Substitutions in an antibody Fv modelled against chicken ribonuclease CL2

The target is ribonuclease CL2 from Gallus gallus: ETRYEKFLRQHVDHPRTLGLMGHRYCAVMLARRQVTAPGRPCKPSNTFVHAPAEDLVATCTRPADATGFHSTSTPMDITACRLRGGDTRPPCNYRARQLHHHVRVSCLDGLPVHLAGTHAS

The starting Fv has a heavy chain (HC) and a light chain (LC), each numbered sequentially: VH: QVQLVQSGAEVKKPGASVKVSCKAFGYTFTSYYIHWVRQAPGQGLEWVGWILPGNGATNYAQKFQGRVTMTRDTSISTAYMELSRLRSDDTAVYYCARRRRGLLAFAIWGQGTMVTVSS VL: DIQMTQSPSSVSASVGDRVTIACRASESIGSDLNWYQQRPGKAPQLLIYAASRLESGVPSRFSGSGSGTDFTLTINSLQPEDFATYYCQQSYDTPRTFGGGTKLEIK

Predicted complex (target, then binder):
């Protein structure tokens, strides 16, 4: 798996997977995408972006900010999954938030390889 | 079809500069990084740096910092690499290359430009 | 910088032979490893990306394997056109770095 493929696996769900509501979306998708592998500590957070991967790729040709990250020019629908409480032991319990945010990424030679965060428009 | 076509061979004296061009065809020039890679005779491949033509941003290998300048002219879809204060060990074939969609491997290469530095 | 070490530096082989070339990264690069073929006087050509995936138009006698730090390129049933130099390259981090090359010669 390349860094770009890992980014896609962990962070891109487009079109948004249907039939999953709120916290169940996070529980199912983090397991389905193998973001929370069995026997490993739960990740504190993970964001799924509900936009074509091509729009995130295009962001890598925009100027980086002062910290070296690239932000999307328009906000995107996302699901922000955050671990409830401080317990990183499985089973992993997440709170889900549906947001419409700009997405910040790190890029390697024009491909996104890390989701650095999101911010409101 | 996507293609990179480079300028012709150059012979230079030590201390001079050389500027190699790489003309892009068949794609949106401003959307893909152009990488430069060199190869001395009988030797391996060495990454020199990249330019993003859309905004002119560059990144140079430390070895070339201060001697290499990468530029572009978006009106003719052409990237340039200039190497100054040439030495005999700069004798090499210089390639431009770019990735294809969806991967970082260099799927597209120019034909190479031989630069010979001799007294 | 991530150093890439190839072995052997050269191989003598006959048409029809099976050849294996090794590439080692100085730190884990996952599957961000590419293989190039370079025929004399020609630009490198991409053979394999993501450690194991064949570029379009590459014959199935070429295969790649490995992840992390240790990678191999295998050529099954060597053909006359396969006598060339082979380079691995990591695309995990900047700067891009290449192995020293393996020259495949006719025995």
């Amino acid at each position: 798996e390349t860094r770009y493929e890992k980014f896609l696996r962990q962070h891109v769900d487009h079109p948004r997977t249907l039939g999953l509501m709120g916290h169940r979306y996070c529980a199912v998708m983090l397991a389905r995408r193998q973001v929370t592998a069995p026997g490993r500590p739960c990740k504190p957070s993970n964001t799924f972006v509900h936009a074509p991967a091509e729009d995130l790729v295009a962001t890598c040709t925009r100027p980086a900010d002062a910290t070296g990250f690239h932000s999307t020019s328009t906000p995107m629908d996302i699901t922000a999954c955050r671990l409830r409480g401080g317990d990183t032991r499985p089973p992993c319990n997440y709170r889900a938030r549906q947001l419409h945010h700009h997405v910040r990424v790190s890029c390697l030679d024009g491909l996104p390889v890390h989701l650095a965060g999101t911010h409101a428009s | 079809q996507v293609q990179l076509v480079q300028s012709g061979a150059e012979v230079k004296k030590p201390g001079a500069s050389v500027k190699v061009s790489c003309k892009a065809f068949g794609y949106t020039f401003t959307s893909y990084y152009i990488h430069w890679v060199r190869q001395a005779p009988g030797q391996g491949l060495e990454w020199v740096g990249w330019i993003l033509p859309g905004n002119g941003a560059t990144n140079y290998a430390q070895k070339f910092q201060g001697r290499v300048t990468m530029t572009r002219d978006t009106s003719i879809s052409t990237a340039y690499m200039e190497l100054s204060r040439l030495r005999s060990d700069d004798t090499a074939v210089y390639y431009c290359a770019r990735r294809r969609r969806g991967l970082l491997a260099f799927a597209i290469w120019g034909q190479g430009t031989m630069v010979t530095v001799s007294s | 910088d991530i150093q890439m070490t190839q072995s052997p530096s050269s191989v003598s082989a006959s048409v029809g032979d099976r050849v294996t070339i090794a590439c080692r990264a100085s730190e884990s690069i996952g599957s961000d490893l590419n293989w190039y073929q370079q025929r004399p006087g020609k630009a490198p050509q991409l053979l394999i990306y993501a450690a194991s995936r064949l570029e379009s138009g590459v014959p199935s006698r070429f295969s790649g394997s490995g992840s992390g730090t240790d990678f191999t390129l295998t050529i099954n049933s060597l053909q006359p056109e396969d006598f060339a130099t082979y380079y691995c390259q990591q695309s995990y981090d900047t700067p891009r770095t290449f192995g020293g090359g393996t020259k495949l010669e006719i025995k």

All structures here are predicted, and every binding outcome is inferred from them rather than measured.

The first design, HC N55S in CDR-H2, is set against the starting Fv, and its predicted binding is slightly superior. The asparagine only grazes target Thr61 and Pro63, and serine makes no steady contact, so the contacts do not explain the gain. This design becomes the current lead.

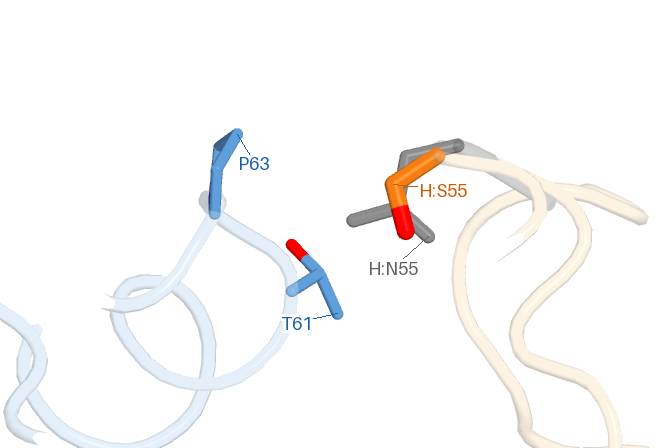
HC N55S near target Thr61 and Pro63, with the old side chain gray, the new one orange and target residues blue. Each close-up shows one of several predicted models, with close polar atoms joined by dashes; the text counts only contacts that most of the models share.

In comparison to the current lead, HC Y33N in CDR-H1 shows a loss of predicted affinity. Tyrosine rests against target Asp109 and Gly110, whereas asparagine touches only Asp109, hydrogen bonding to it as HC Trp50 stops doing so. The new bond apparently cannot replace the ring's broader packing.

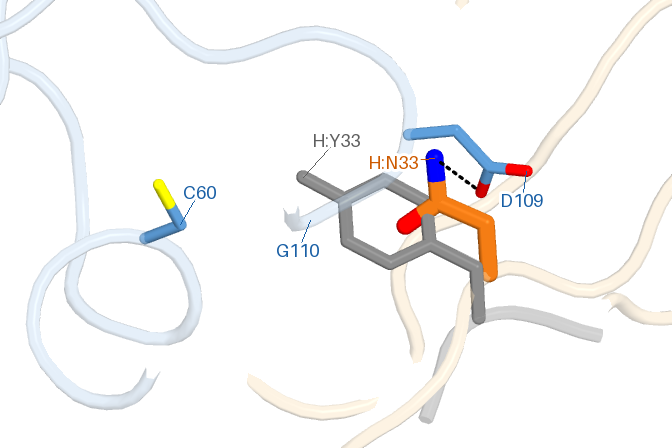
HC Y33N with target Cys60, Asp109 and Gly110.

As a variant of the current lead, LC S31H in CDR-L1 is predicted to be a stronger binder and is carried forward. Both residues lie against target Glu1 and hydrogen bond to its backbone. Elsewhere, LC Thr94 gains a bond to target Asp109 and HC Arg99 loses one to target Gly110, so the benefit may be indirect.

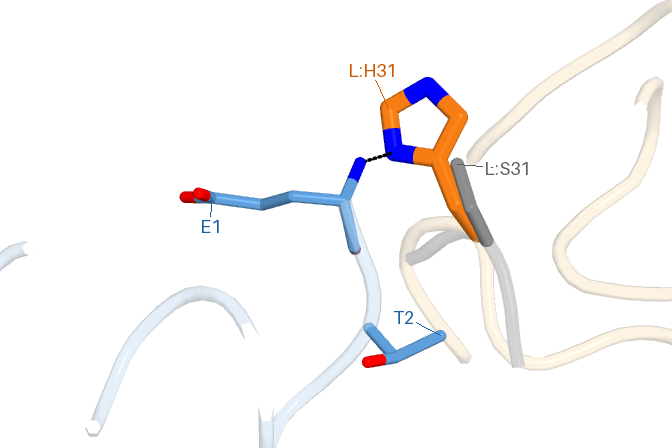
LC S31H with target Glu1 and Thr2.

Set against the current lead, HC L103E/L104N in CDR-H3 is indistinguishable in predicted binding and is not kept. HC Leu103 scarcely reaches target Leu111, while glutamate hydrogen bonds to target Thr2 but approaches the like charge of Glu5. HC Asn104 trades leucine's packing on target Leu108 and Asp109 for a bond to the Leu108 backbone. These gains and costs may cancel.

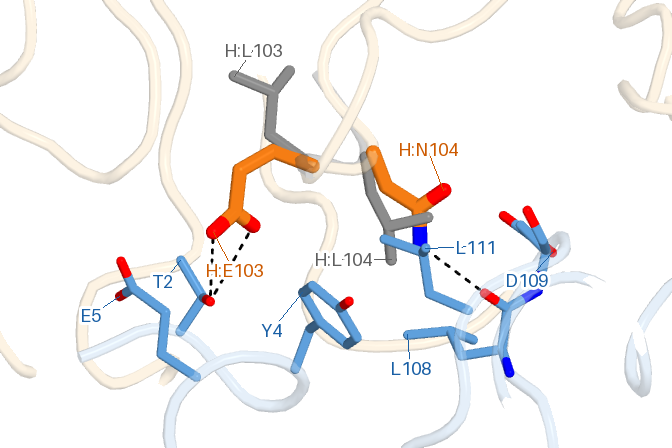
HC L103E/L104N with target Thr2, Glu5, Leu108, Asp109 and Leu111.

Compared with the current lead, the design carrying HC L104I/LC D32Y shows a large loss of predicted affinity. In the lead, HC Leu104 covers target Leu108, Asp109 and Leu111, and LC Asp32 in CDR-L1 holds target Thr2 and the Arg3 backbone. The variant cannot be placed reliably, and this design alone cannot apportion the loss.

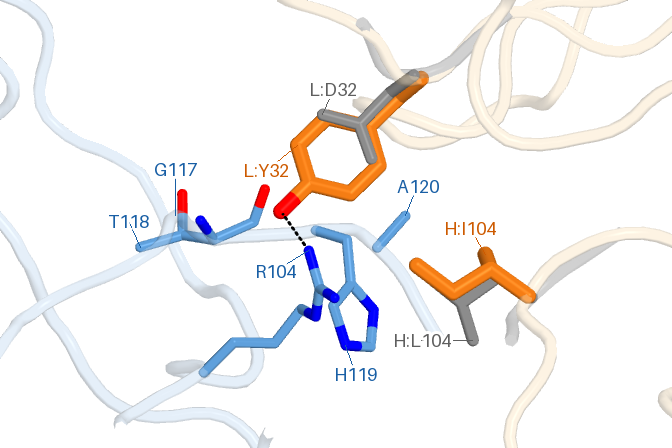
HC L104I/LC D32Y, with the old binder laid onto the new pose, near target Arg104, Thr118 and His119.

HC L104T is predicted to be a far weaker binder than the current lead. No dependable pose emerges. Threonine is shorter than leucine and, like isoleucine, branches close to the backbone, which may fit poorly against target strand residues Leu108 and Leu111.

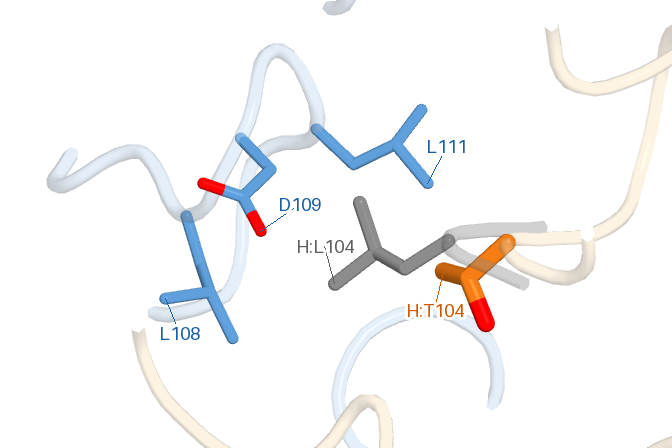
HC L104T with target Leu108, Asp109 and Leu111.

When HC L103E alone is set against the current lead, its computed binding is far inferior. The complex becomes uncertain, which leucine's marginal contact with target Leu111 does not explain. Since the same glutamate is tolerated alongside HC L104N, its effect appears to depend on its neighbour.

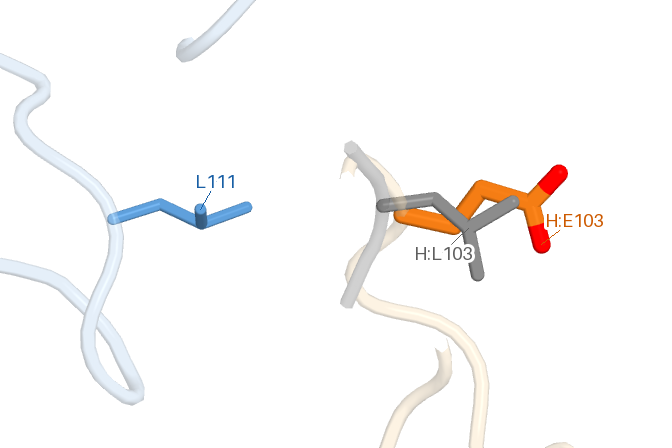
HC L103E with target Leu111.

Relative to the current lead, HC L104H loses predicted affinity. Histidine keeps leucine's packing partners and adds a hydrogen bond to the target Leu108 backbone. However, the bonds from HC Tyr33 to the target Cys60 backbone and from LC Thr94 to target Asp109 disappear, suggesting that the ring is accommodated at a cost elsewhere.

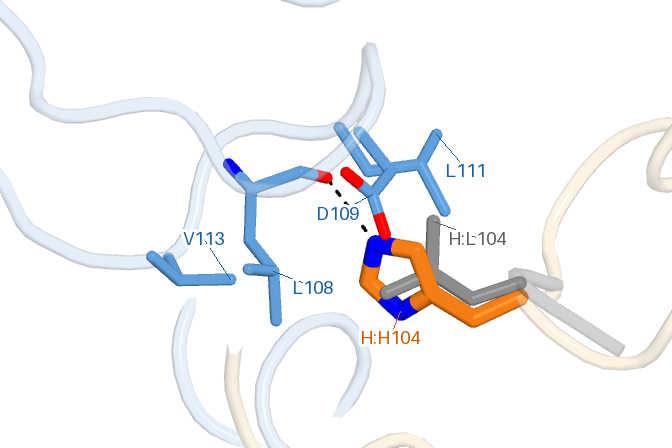
HC L104H with target Leu108, Asp109, Leu111 and Val113.

As a single substitution in the current lead, LC D32Y gives a weaker modelled binder. Aspartate touches target Thr2 and hydrogen bonds to the Arg3 backbone, whereas tyrosine meets target Thr118 and His119 in a different pose. The bulky ring probably cannot reproduce the small carboxylate's hold on the target's N-terminus.

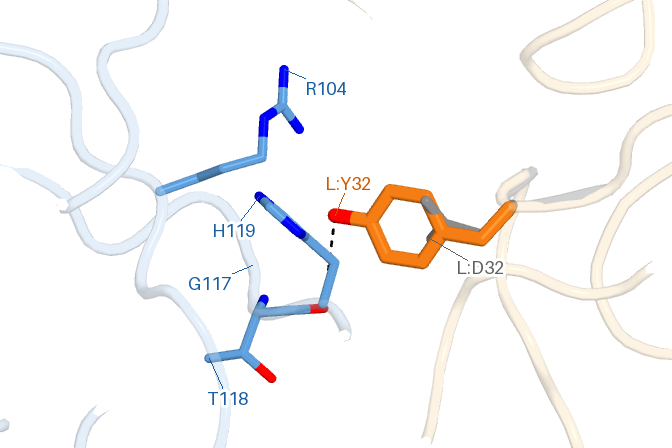
LC D32Y, with the old binder laid onto the new pose, near target Arg104, Gly117, Thr118 and His119.

HC S31R in CDR-H1 is set against the current lead, and its predicted binding is about the same. Serine and arginine both merely brush target Thr61, so the added charge seems to find no partner. The lead is unchanged.

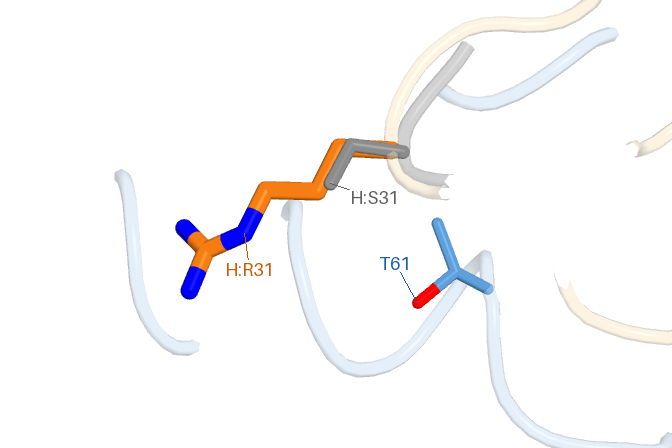
HC S31R with target Thr61.

In comparison to the current lead, LC H31N shows a large drop in expected affinity. Asparagine still touches target Glu1 but lacks histidine's hydrogen bond to its backbone. Although HC Arg99 gains backbone bonds, HC Tyr33, HC Leu52 and HC Leu104 each lose a contact, suggesting a disturbance across the interface.

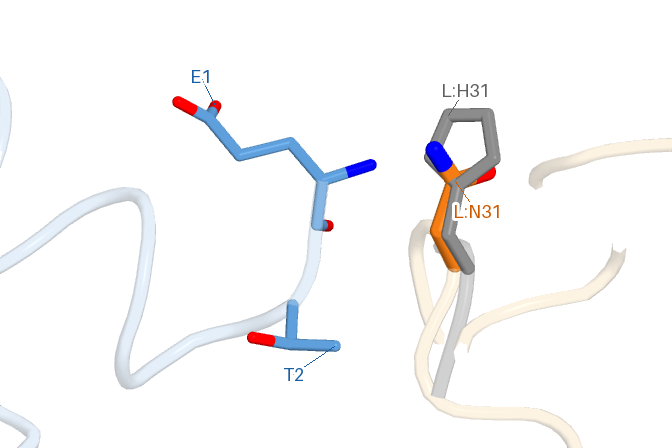
LC H31N with target Glu1 and Thr2.

As a variant of the current lead, HC L104P is predicted to bind far more weakly. Proline retains contact with target Leu111 but gives up Leu108 and Asp109. Its ring also constrains the backbone and removes an amide hydrogen, either of which may disfavour this CDR-H3 conformation.

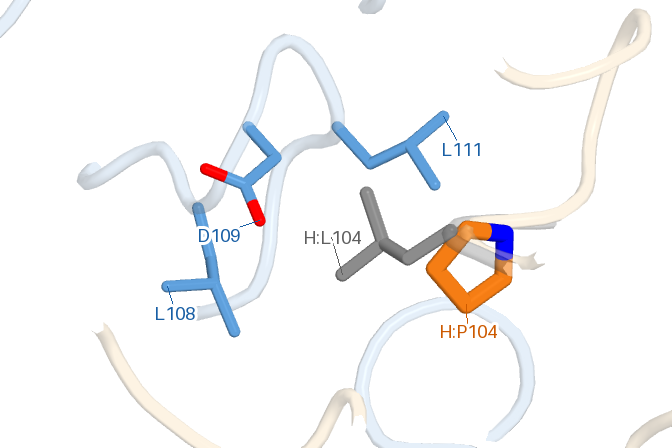
HC L104P with target Leu108, Asp109 and Leu111.

Set against the current lead, HC W50H/L52H in CDR-H2 is far inferior in modelled binding. In the lead, the tryptophan hydrogen bonds to target Asp109 and the leucine rests on target Thr61. The histidines yield no trustworthy pose, and neither can be blamed individually.

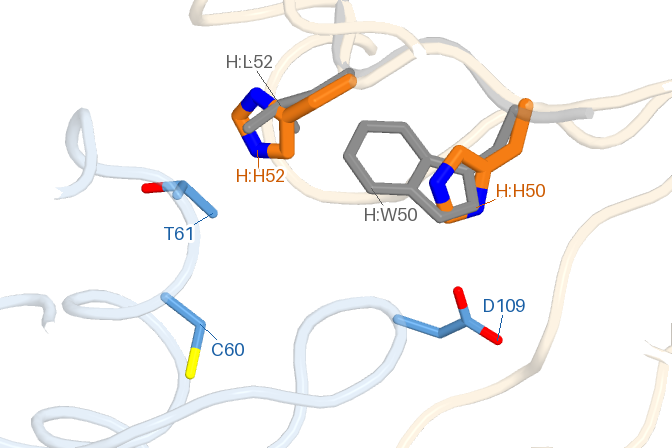
HC W50H/L52H with target Cys60, Thr61 and Asp109.

Compared with the current lead, HC Y33R shows a large loss of predicted affinity. Tyrosine bridges the target Cys60 backbone and the Asp109–Gly110 loop, while the arginine design has no reliable placement. As with asparagine here, the missing aromatic ring is a plausible cause, even though arginine's charge complements the target aspartate.

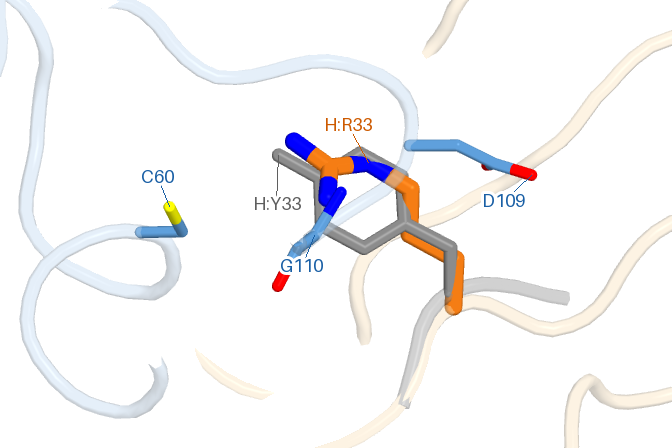
HC Y33R with target Cys60, Asp109 and Gly110.

HC L52N/L104N is predicted to be a stronger binder than the current lead and replaces it. HC Asn52 preserves leucine's packing on target Thr61 and adds hydrogen bonds to the backbone of Cys60 and Thr61, at a helix end. HC Asn104 bonds to the target Leu108 backbone while still touching Leu111, and HC Ser55 now engages target Thr61 and Pro63. Compact amides seem to suit this exposed backbone, though the credit belongs to the pair.

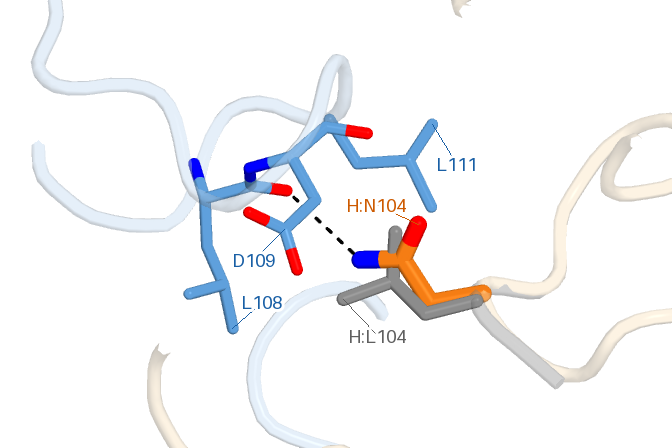
HC L104N with target Leu108, Asp109 and Leu111.

HC N52S is set against this new lead, and its predicted binding is inferior. Serine hardly reaches target Thr61, and asparagine's hydrogen bonds vanish, as does the backbone bond between HC Ser55 and target Thr61. Serine is polar but probably too short.

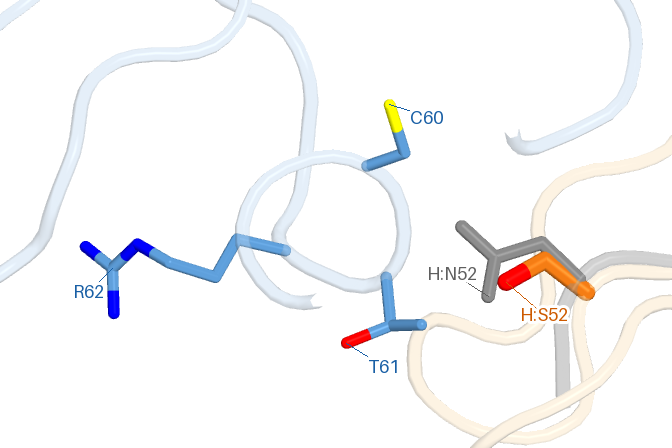
HC N52S with target Cys60, Thr61 and Arg62.

Relative to the current lead, HC R101E in CDR-H3 shows essentially no change in computed affinity and is not retained. Arginine forms a salt bridge with target helix residue Glu54, whereas glutamate has no persistent partner. The bridge seems to contribute little.

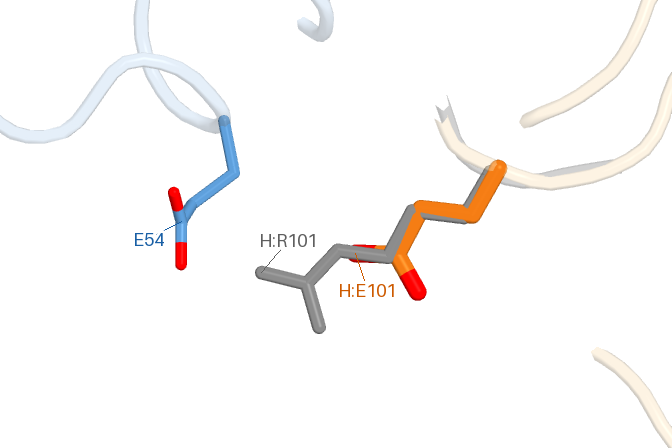
HC R101E with target Glu54.

As a variant of the current lead, which now carries HC Asn52 and HC Asn104, HC L103E is predicted to bind slightly more strongly and is kept. In place of leucine's glancing contact with target Leu111, glutamate hydrogen bonds to target Thr2 and lies against Thr2 and Glu5. Repulsion from target Glu5 may limit the gain. Again, the glutamate is tolerated beside HC Asn104.

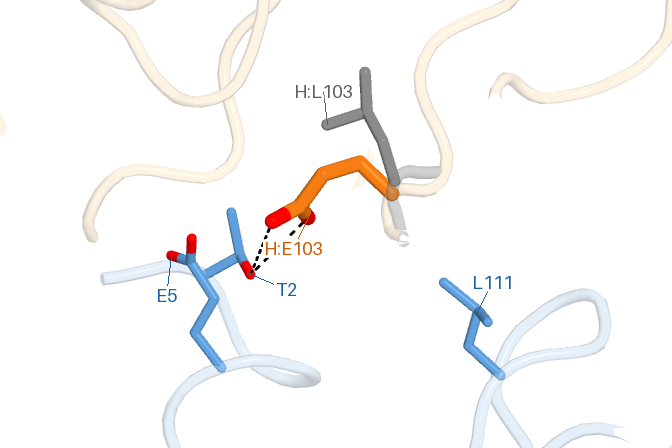
HC L103E with target Thr2, Glu5 and Leu111.

When LC H31N is set against the current lead in this background, its predicted binding is indistinguishable, and histidine stays. Asparagine touches target Glu1 and now bonds to it backbone to backbone, although the HC Arg101 salt bridge is lost. Keeping a bond to target Glu1 may explain why the earlier large penalty does not recur.

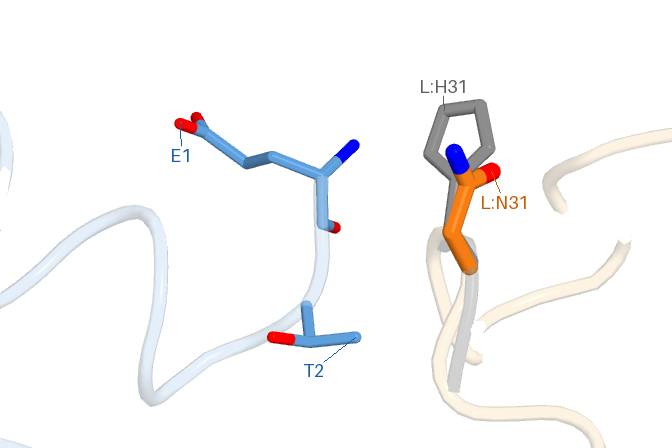
LC H31N beside target Glu1 and Thr2.

The best design overall carries HC L52N/N55S/L103E/L104N and LC S31H, has a confidently modelled interface, and is predicted to bind far better than the starting Fv: VH: QVQLVQSGAEVKKPGASVKVSCKAFGYTFTSYYIHWVRQAPGQGLEWVGWINPGSGATNYAQKFQGRVTMTRDTSISTAYMELSRLRSDDTAVYYCARRRRGENAFAIWGQGTMVTVSS VL: DIQMTQSPSSVSASVGDRVTIACRASESIGHDLNWYQQRPGKAPQLLIYAASRLESGVPSRFSGSGSGTDFTLTINSLQPEDFATYYCQQSYDTPRTFGGGTKLEIK

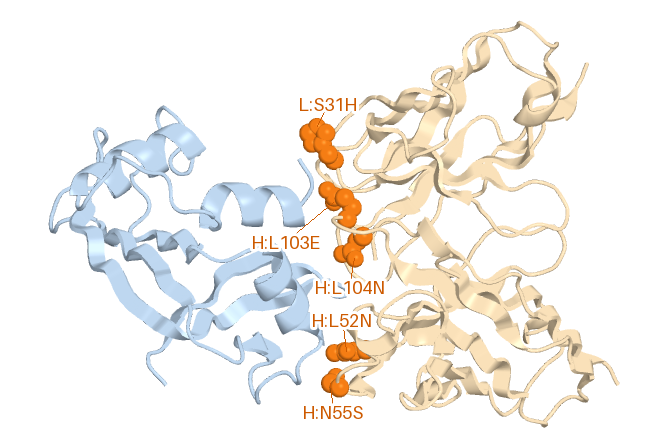
The whole final complex, with the target pale blue, the binder pale orange and side chains that differ from the start as orange spheres.

The predictions favour a binder that surrounds target Asp109 and hydrogen bonds to exposed backbone on either side. HC Tyr33, HC His35, HC Trp50, LC Thr94 and LC Arg96 enclose the aspartate with rings, hydrogen bond donors and a positive charge. Asparagines at HC 52 and HC 104 are favoured together, reaching the backbone of target Cys60 and Leu108. At the target's N-terminus, the models prefer histidine at LC 31 and aspartate at LC 32. Serine at HC 55 and glutamate at HC 103 offer slight predicted gains, while HC 31 and HC 101 appear indifferent to the charges tried.

The predictions disfavour asparagine or arginine in place of HC Tyr33, paired histidines at HC 50 and HC 52, a short serine at HC 52, a bulky tyrosine at LC 32, and threonine, proline or histidine at HC 104. They also disfavour glutamate at HC 103 beside HC Leu104, so a substitution is best judged together with its neighbours.